How can a small helical protein grip the face of a β-sheet where charged and polar side chains are interspersed with nonpolar ones? Covering the nonpolar groups is favorable, but polar groups that lose their water need new partners. This is the problem posed by the Activator of Hsp90 ATPase homologue 1/2-like C-terminal domain-containing protein from Actinomycetes.

The target sequence is: MSETGKSHEVSKQVGRTKGAGWQIGVSKTIDRPVEEVWDFVTSPAGVAIWLGEGVTVLTAKGTGYQTTDGTHGELRSYRDLDRIRLTWQPPDWSHDTTLQLAVSPTGSGRARLVMHQERLADATEREQQRRHWQGVVTALAAAITAD

The starting design is a minibinder of 74 residues: DELDKFKMTPKTKRRYEKLYKENIDAVLKEAGDDDDLIFNLMYAALIDEDYDPDFARHYGSYLLRVLRGKIPSQ

Structure prediction before any mutation:
Amino acid sequence: MSETGKSHEVSKQVGRTKGAGWQIGVSKTIDRPVEEVWDFVTSPAGVAIWLGEGVTVLTAKGTGYQTTDGTHGELRSYRDLDRIRLTWQPPDWSHDTTLQLAVSPTGSGRARLVMHQERLADATEREQQRRHWQGVVTALAAAITAD
Amino acid sequence: DELDKFKMTPKTKRRYEKLYKENIDAVLKEAGDDDDLIFNLMYAALIDEDYDPDFARHYGSYLLRVLRGKIPSQ
């Protein structure tokens, strides 16, 4: 059930040529307001989960970052309480990608967290990254709701 | 509501309503009452149609609110 579903009417051939290359998105609803979710995912603890250790500032467009494990990139867009968009290249990869973390209200004081990634190299990388980001959003949700 | 943030033209609004009509029965057949799965299926369908990810998440939120009677369908 973690897949995007198989309905012929709502699915098209995966991997069609797009201006953004191969893409994926994963999401999770979190039983906390948008403000609380956003505060966590932009905090050092949250950033460590979805981006990596050693990143301390991620608000100025054009700011470069590098995590302790060698993941690196550059902030492309920051919209408070809405989304962060950055380039993302882990160590040993020969190309970067574009990663977006976004939050939206879902009613009843809940929020939806979405991780979206573009410019993946092929279907194998797309599937590997889907599993990775699904784990990340699950970990973020668990950390946010831990009490 | 969230779609109003994108300053939709009437043409764009009709396109979104068409996507809703074309996809919603299949989405509900697969997802039932699971709001996360409803959203995820619509989001994936929009991404597969080359929609911008910001639009896809806002339209998915709009669709879910329509289904739950929070706003009228168009």
């Amino acid at each position: 059930m973690s897949e995007t579903g198989k309905s012929h009417e709502v699915s098209k051939q995966v991997g069609r040529t797009k201006g953004a290359g191969w893409q994926i998105g994963v999401s999770k609803t979190i039983d906390r307001p948008v403000e609380e979710v956003w505060d966590f995912v932009t905090s050092p603890a949250g950033v460590a989960i979805w981006l990596g250790e050693g990143v301390t500032v991620l608000t100025a467009k054009g700011t470069g970052y590098q995590t302790t494990d060698g993941t690196h990139g550059e902030l492309r867009s920051y919209r408070d309480l809405d989304r962060i968009r950055l380039t993302w290249q882990p160590p040993d990869w020969s190309h970067d990608t574009t990663l977006q973390l976004a939050v939206s209200p879902t009613g009843s004081g809940r929020a939806r967290l979405v991780m979206h990634q573009e410019r993946l190299a092929d279907a194998t990388e797309r599937e590997q990254q889907r599993r990775h980001w699904q784990g990340v959003v699950t970990a973020l949700a668990a950390a946010i709701t831990a009490d | 509501d969230e779609l109003d943030k994108f300053k939709m033209t009437p043409k764009t609004k009709r396109r979104y309503e068409k996507l809703y009509k074309e996809n919603i029965d299949a989405v509900l057949k697969e997802a039932g009452d699971d709001d996360d799965l409803i959203f995820n299926l619509m989001y994936a369908a929009l991404i597969d149609e080359d929609y911008d990810p910001d639009f896809a998440r806002h339209y998915g939120s709009y669709l879910l609110r329509v289904l739950r009677g929070k706003i009228p369908s168009q």

Every verdict on binding comes from a prediction of the interface, so structures and outcomes alike are computed, not measured. Replacements are always in the binder, and each variant is made from and compared with the working design, the best up to that point.

What happens with N40D and E49K, both in helix 2? N40 hydrogen-bonds to target S27, while E49 grazes target K12.

The variant ranks higher and becomes the working design. D40 keeps the bond to S27, K49 has no lasting contact, and binder R57 gains a hydrogen bond to the backbone of target V103. An acid may suit the positive surroundings near target R112, though this pair alone cannot assign the credit.

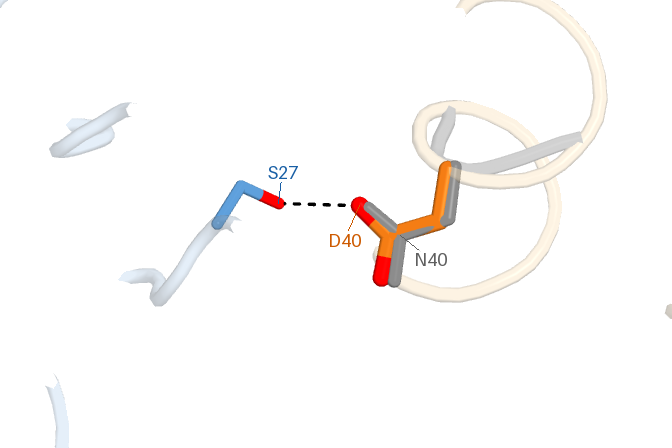
N40D is shown beside target S27, with the old side chain gray, the new one orange and the target blue. Throughout, dashed lines are the polar contacts of just the one model drawn; only those that persist from model to model count as bonds in the text.

How does S61I fare? The serine, in helix 3, only brushes target P105.

The modelled interface improves, and I61 is carried forward. The binder shifts, and isoleucine rests against target S104 and R112. Binder D40 gains a salt bridge to R112, and binder R65 a hydrogen bond to the P105 backbone. The larger nonpolar side chain probably fills space that serine leaves open.

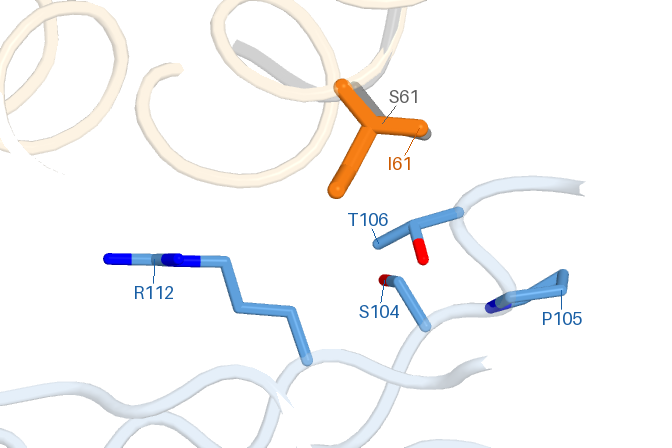
S61I appears with target S104, P105, T106 and R112.

What does K49E do, restoring the original glutamate? K49 has no regular partner on the target.

The ranking is essentially unchanged, so the working design keeps K49. Glutamate finds no steady partner either. Since reversing this charge matters so little, N40D is the likely source of the first variant's gain.

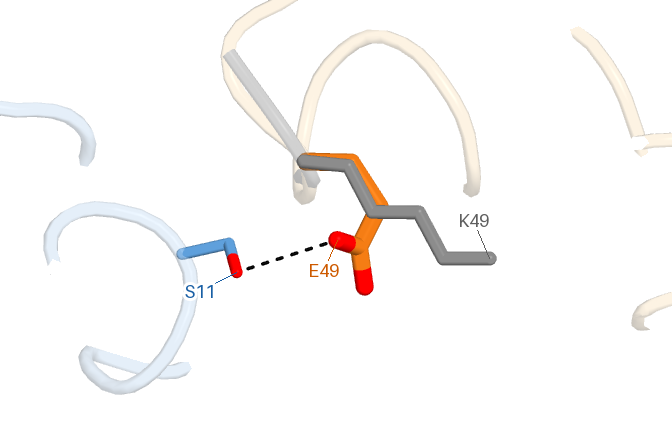
K49E is drawn with target S11.

What follows from Y16L together with D50G? Y16, in helix 1, makes no sustained target contact, and D50, in the loop after helix 2, lightly touches target T17 and K18.

This variant is expected to be a much stronger binder, and both replacements are kept. L16 stays off the interface, while G50 skims target G15 and R16. In a shifted pose, binder D36 packs against target K28, forms a salt bridge with it and hydrogen-bonds to the backbone of target T29. Binder D40, I61 and R65 give up their contacts with target R112, S104 and P105, respectively. A more flexible loop or altered internal packing may let the binder settle differently, but neither replacement is tested alone.

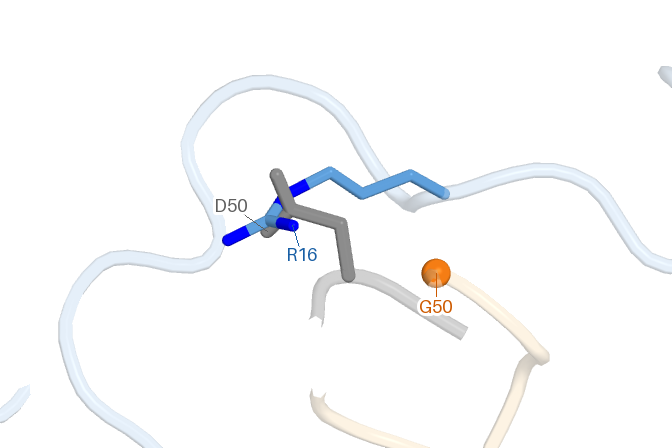
D50G is seen near target R16.

How do F39K and D48G affect the design? Both lie in helix 2, where F39 sits against target S27, R112 and V114 and D48 has no stable contact.

The variant ranks far lower and is set aside. No reliable bound arrangement is predicted, so there are no new contacts to read. Lysine plausibly removes aromatic packing while putting a positive charge beside R112, although glycine could also weaken the helix.

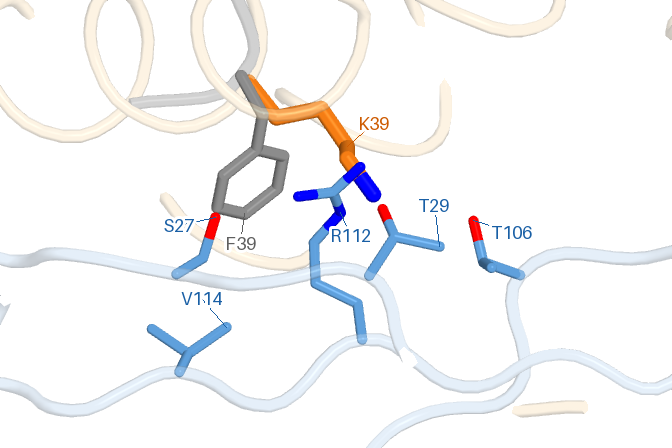
F39K is laid onto the working design's pose among target S27, T29, T106, R112 and V114.

What is the effect of D54W? This helix 3 aspartate forms salt bridges with target R79 and R83 and a hydrogen bond with target Q100.

The variant ranks about level with the working design, which retains D54. Tryptophan merely grazes R83, binder R57 comes close to that same positive residue, and binder I61 leaves target R112. The contacts do not explain why these losses cost so little, but the salt bridges appear dispensable here.

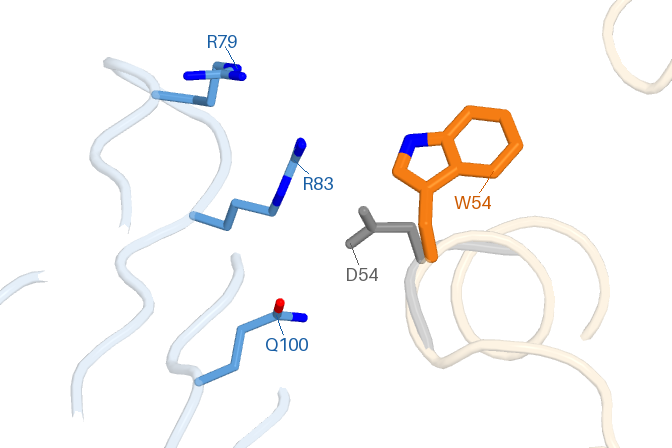
D54W is shown with target R79, R83 and Q100.

Where does a variant with F6Q and D36E rank? Loop residue F6 brushes target Q13. D36, in helix 2, forms salt bridges with target K28 and R112 and hydrogen-bonds to both the side chain and backbone of target T29.

It ranks much lower and is dropped. Q6 has no steady contact. E36 still engages the T29 side chain and R112 but loses K28 and the T29 backbone. As the pose moves, binder D40 trades contacts with target V26 and the S27 backbone for a bridge to R112, and binder Y43 leaves target G25. Glutamate's extra length may upset a close polar fit, though F6Q could contribute.

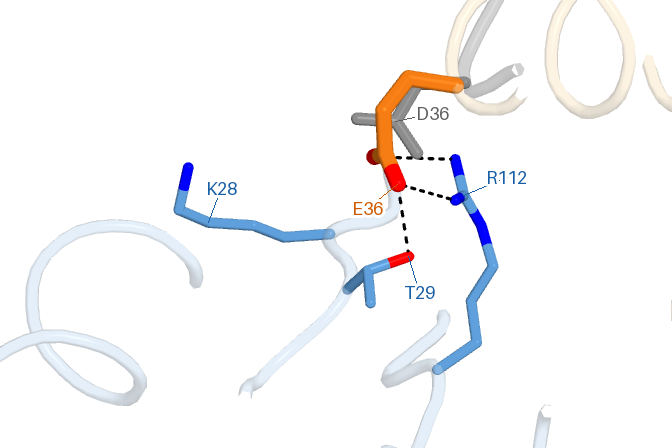
D36E appears beside target K28, T29 and R112.

What about R15I with Y51F? R15, in helix 1, has a marginal contact with target V10, and loop residue Y51 leans on target V14.

Predicted binding stays about the same, and neither replacement is adopted. The pose shifts, and neither new side chain keeps a consistent contact, suggesting that these interactions with the target's helix contribute little.

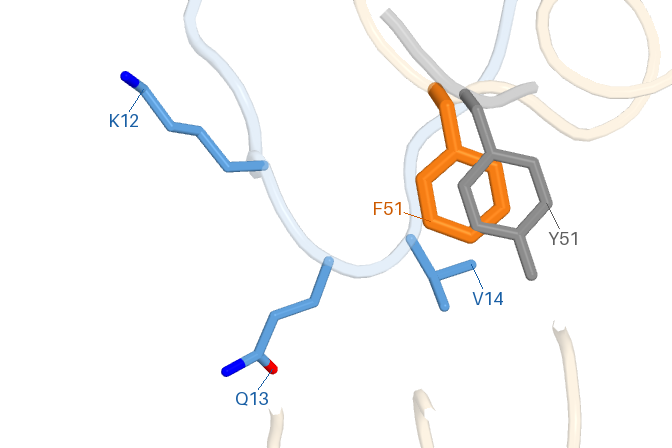
Y51F is drawn with target K12, Q13 and V14.

How does the interface respond to Y43F and D52N? Y43, in helix 2, lies against target G25, V114 and H116 and hydrogen-bonds to the histidine. Loop residue D52 skims target V14 and G15.

The modelled interface holds roughly steady, and the working design stands. The pose shifts, N52 has no lasting contact, and binder I47 slips off H116. F43 loses the hydrogen bond but preserves the ring's packing, so the ring probably matters more than its hydroxyl.

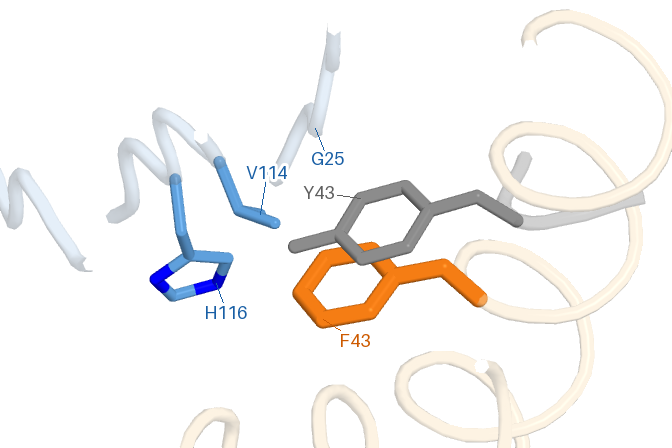
Y43F is shown against target G25, V114 and H116.

What comes of combining D36F and D54H? D36 engages target K28, T29 and R112, while D54 engages target R79, R83 and Q100.

A far weaker binder is expected, and the pair is rejected. The prediction yields no dependable pose. Because position 54 tolerates tryptophan, suspicion falls mainly on D36F, whose ring cannot reproduce aspartate's polar bonds, but an effect of histidine is not excluded.

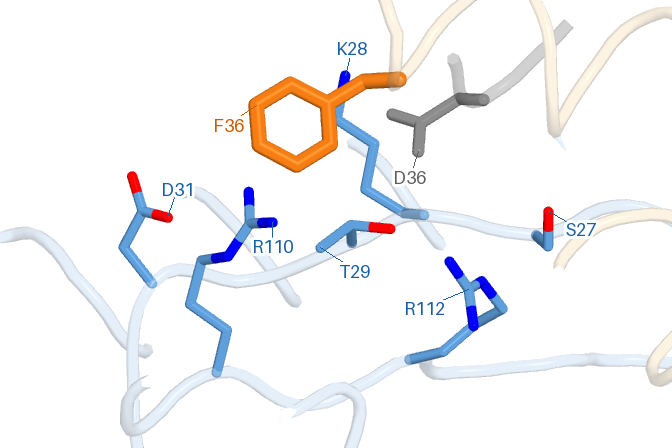
D36F is pictured among target residues including K28, T29 and R112.

How do Y43Q and R65Y compare with the working design? Y43 covers target G25, V114 and H116, whereas R65, in helix 3, just reaches target T106.

The modelled interface deteriorates sharply, so neither is kept. Q43 only grazes G25 and V114, while Y65 hydrogen-bonds to the T106 backbone. The pose shifts, breaking the bridges from binder D36 and D54 to target K28 and R79 and bringing binder R57 near target R83. Given that phenylalanine is tolerated at position 43, loss of the ring is a likely cause, although R65Y may share the blame.

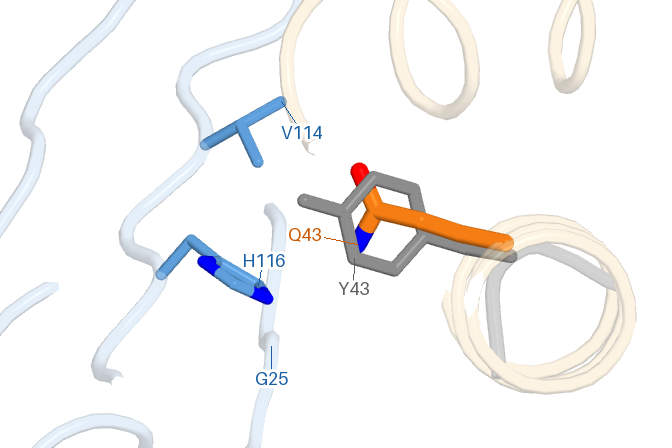
Y43Q appears with target G25, V114 and H116.

What does L64F do on its own? This helix 3 leucine makes only glancing contact with target R112.

The variant ranks far lower, and leucine stays. F64 lightly touches target T106 and R112, the pose moves, binder D36 loses its bridge to target K28, and binder R57 approaches the like charge of target R83. The bulkier ring may unseat the binder without adding useful packing.

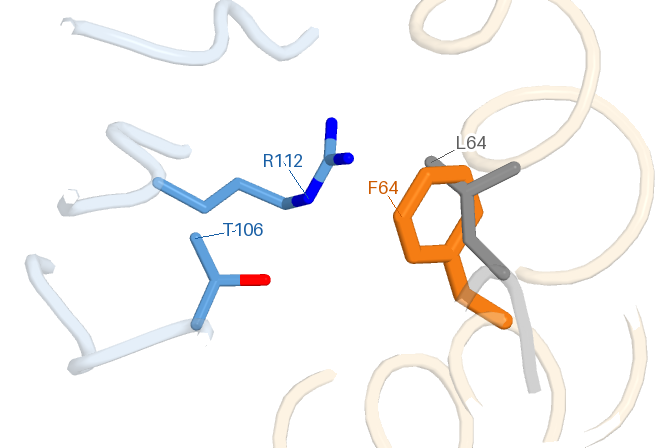
L64F is seen beside target T106 and R112.

What happens when D36F is paired with K11N? K11, in helix 1, has no persistent target contact, while D36 holds its polar network with target K28, T29 and R112.

This variant is expected to be a much weaker binder and is discarded. No trustworthy pose emerges. Neither variant carrying D36F isolates it, but their shared result strengthens the inference that this site needs the aspartate's charge and hydrogen bonds.

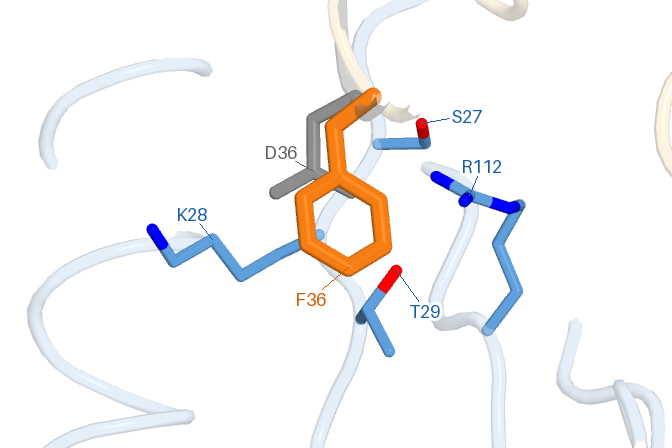
D36F is overlaid on the working design's pose beside target S27, K28, T29 and R112.

How does the pair F6I and F39Y turn out? F6 lightly contacts target Q13, and F39 nestles against target S27, R112 and V114.

The modelled interface deteriorates greatly, and both phenylalanines remain. I6 has no steady contact, while Y39 keeps the same neighbors in a shifted pose. Binder D36 and D40 gain polar contacts with R112, but binder I61 loses its packing there, and binder R57 leaves V114 and nears target R83. The added hydroxyl may be hard to accommodate, or position 6 may need an aromatic ring. The contacts do not settle which.

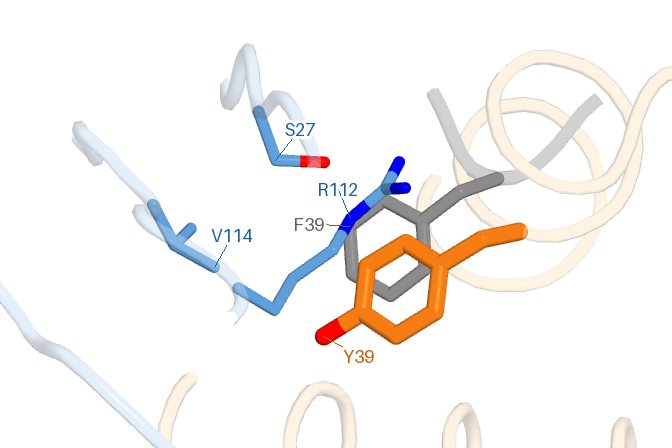
F39Y is drawn with target S27, R112 and V114.

And F6Y alone? The existing ring only skirts target Q13.

The ranking hardly moves, so F6 stays. Y6 brushes target Q13 and V14, and binder D36 and D54 add packing against target T29 and R83, respectively. Tolerance of tyrosine fits an aromatic preference at position 6, perhaps for the binder's own fold, without proving one.

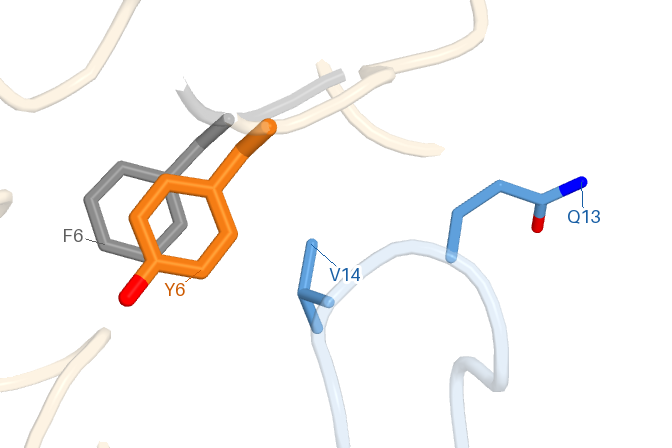
F6Y is shown near target Q13 and V14.

What results from Y51L with I61S? Y51 rests on target V14, and I61 on target R112.

The variant ranks lower and is not retained. L51 loses steady contact, and S61 barely reaches target T106 and R112. With the pose shifted, binder D36 loses its bridge to target K28, and binder R57 loses contacts with target V103 and V114. The earlier gain from S61I alone points to lost isoleucine packing, though Y51L may add to the cost.

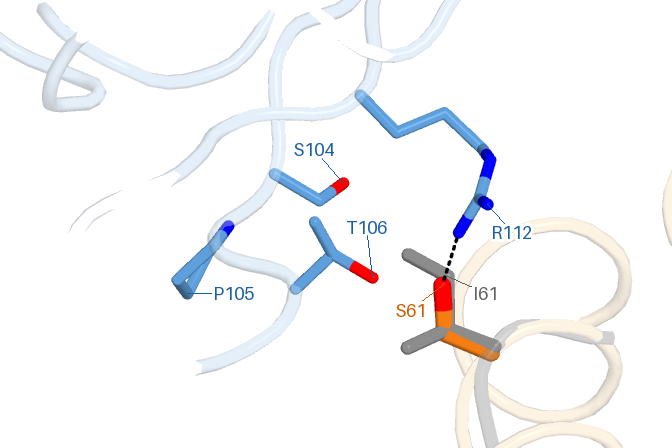
I61S appears among target S104, P105, T106 and R112.

How does H58N fare? The histidine, in helix 3, makes faint contact with target S104.

A weaker binder is predicted, and H58 is kept. Asparagine touches S104 just as lightly, but the pose shifts, binder D36 loses its bridge to target K28, and binder D40 comes off target V26. The local contacts offer no explanation, so histidine may help position the binder indirectly.

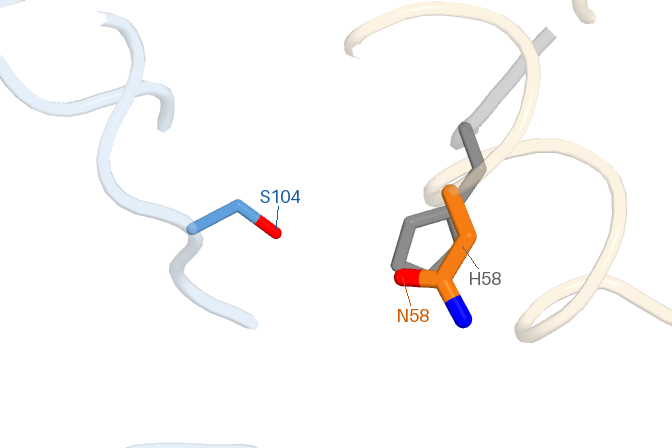
H58N is pictured beside target S104.

The best design overall carries Y16L, N40D, E49K, D50G and S61I. It ranks far higher than the start, and its interface is predicted with confidence.

Its sequence is: DELDKFKMTPKTKRRLEKLYKENIDAVLKEAGDDDDLIFDLMYAALIDKGYDPDFARHYGIYLLRVLRGKIPSQ

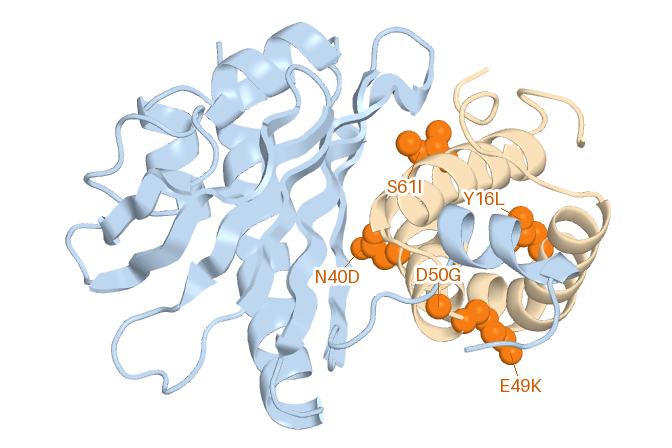
The whole final complex is shown with the target pale blue, the binder pale orange and the side chains that differ from the start as orange spheres.

The predictions favor a binder whose helix 2 lays short acids and aromatic rings across the target's strands. Aspartate at position 36 links target K28, T29 and R112, and its bridge to K28 is missing in several lower-ranked variants. Aspartate at 40 bonds to target S27. Phenylalanine at 39 covers target S27, R112 and V114, and tyrosine or phenylalanine at 43 covers target G25, V114 and H116.

On helix 3, nonpolar isoleucine is favored over serine at 61, along with histidine at 58 and leucine at 64. Leucine at 16 and glycine at 50 are favored as a pair. Binder I47, P53, F55 and R57 also line the interface, but their preferences are untested. The charge at 49, the hydroxyl at 51 and the salt bridges at 54 seem to matter little.

The predictions argue directly against phenylalanine at 64 and asparagine at 58. With less certainty, because the replacements come in pairs, they also argue against lengthening or removing the acid at 36, adding a positive charge or hydroxyl at 39, and giving up the aromatic ring at 43 or 6.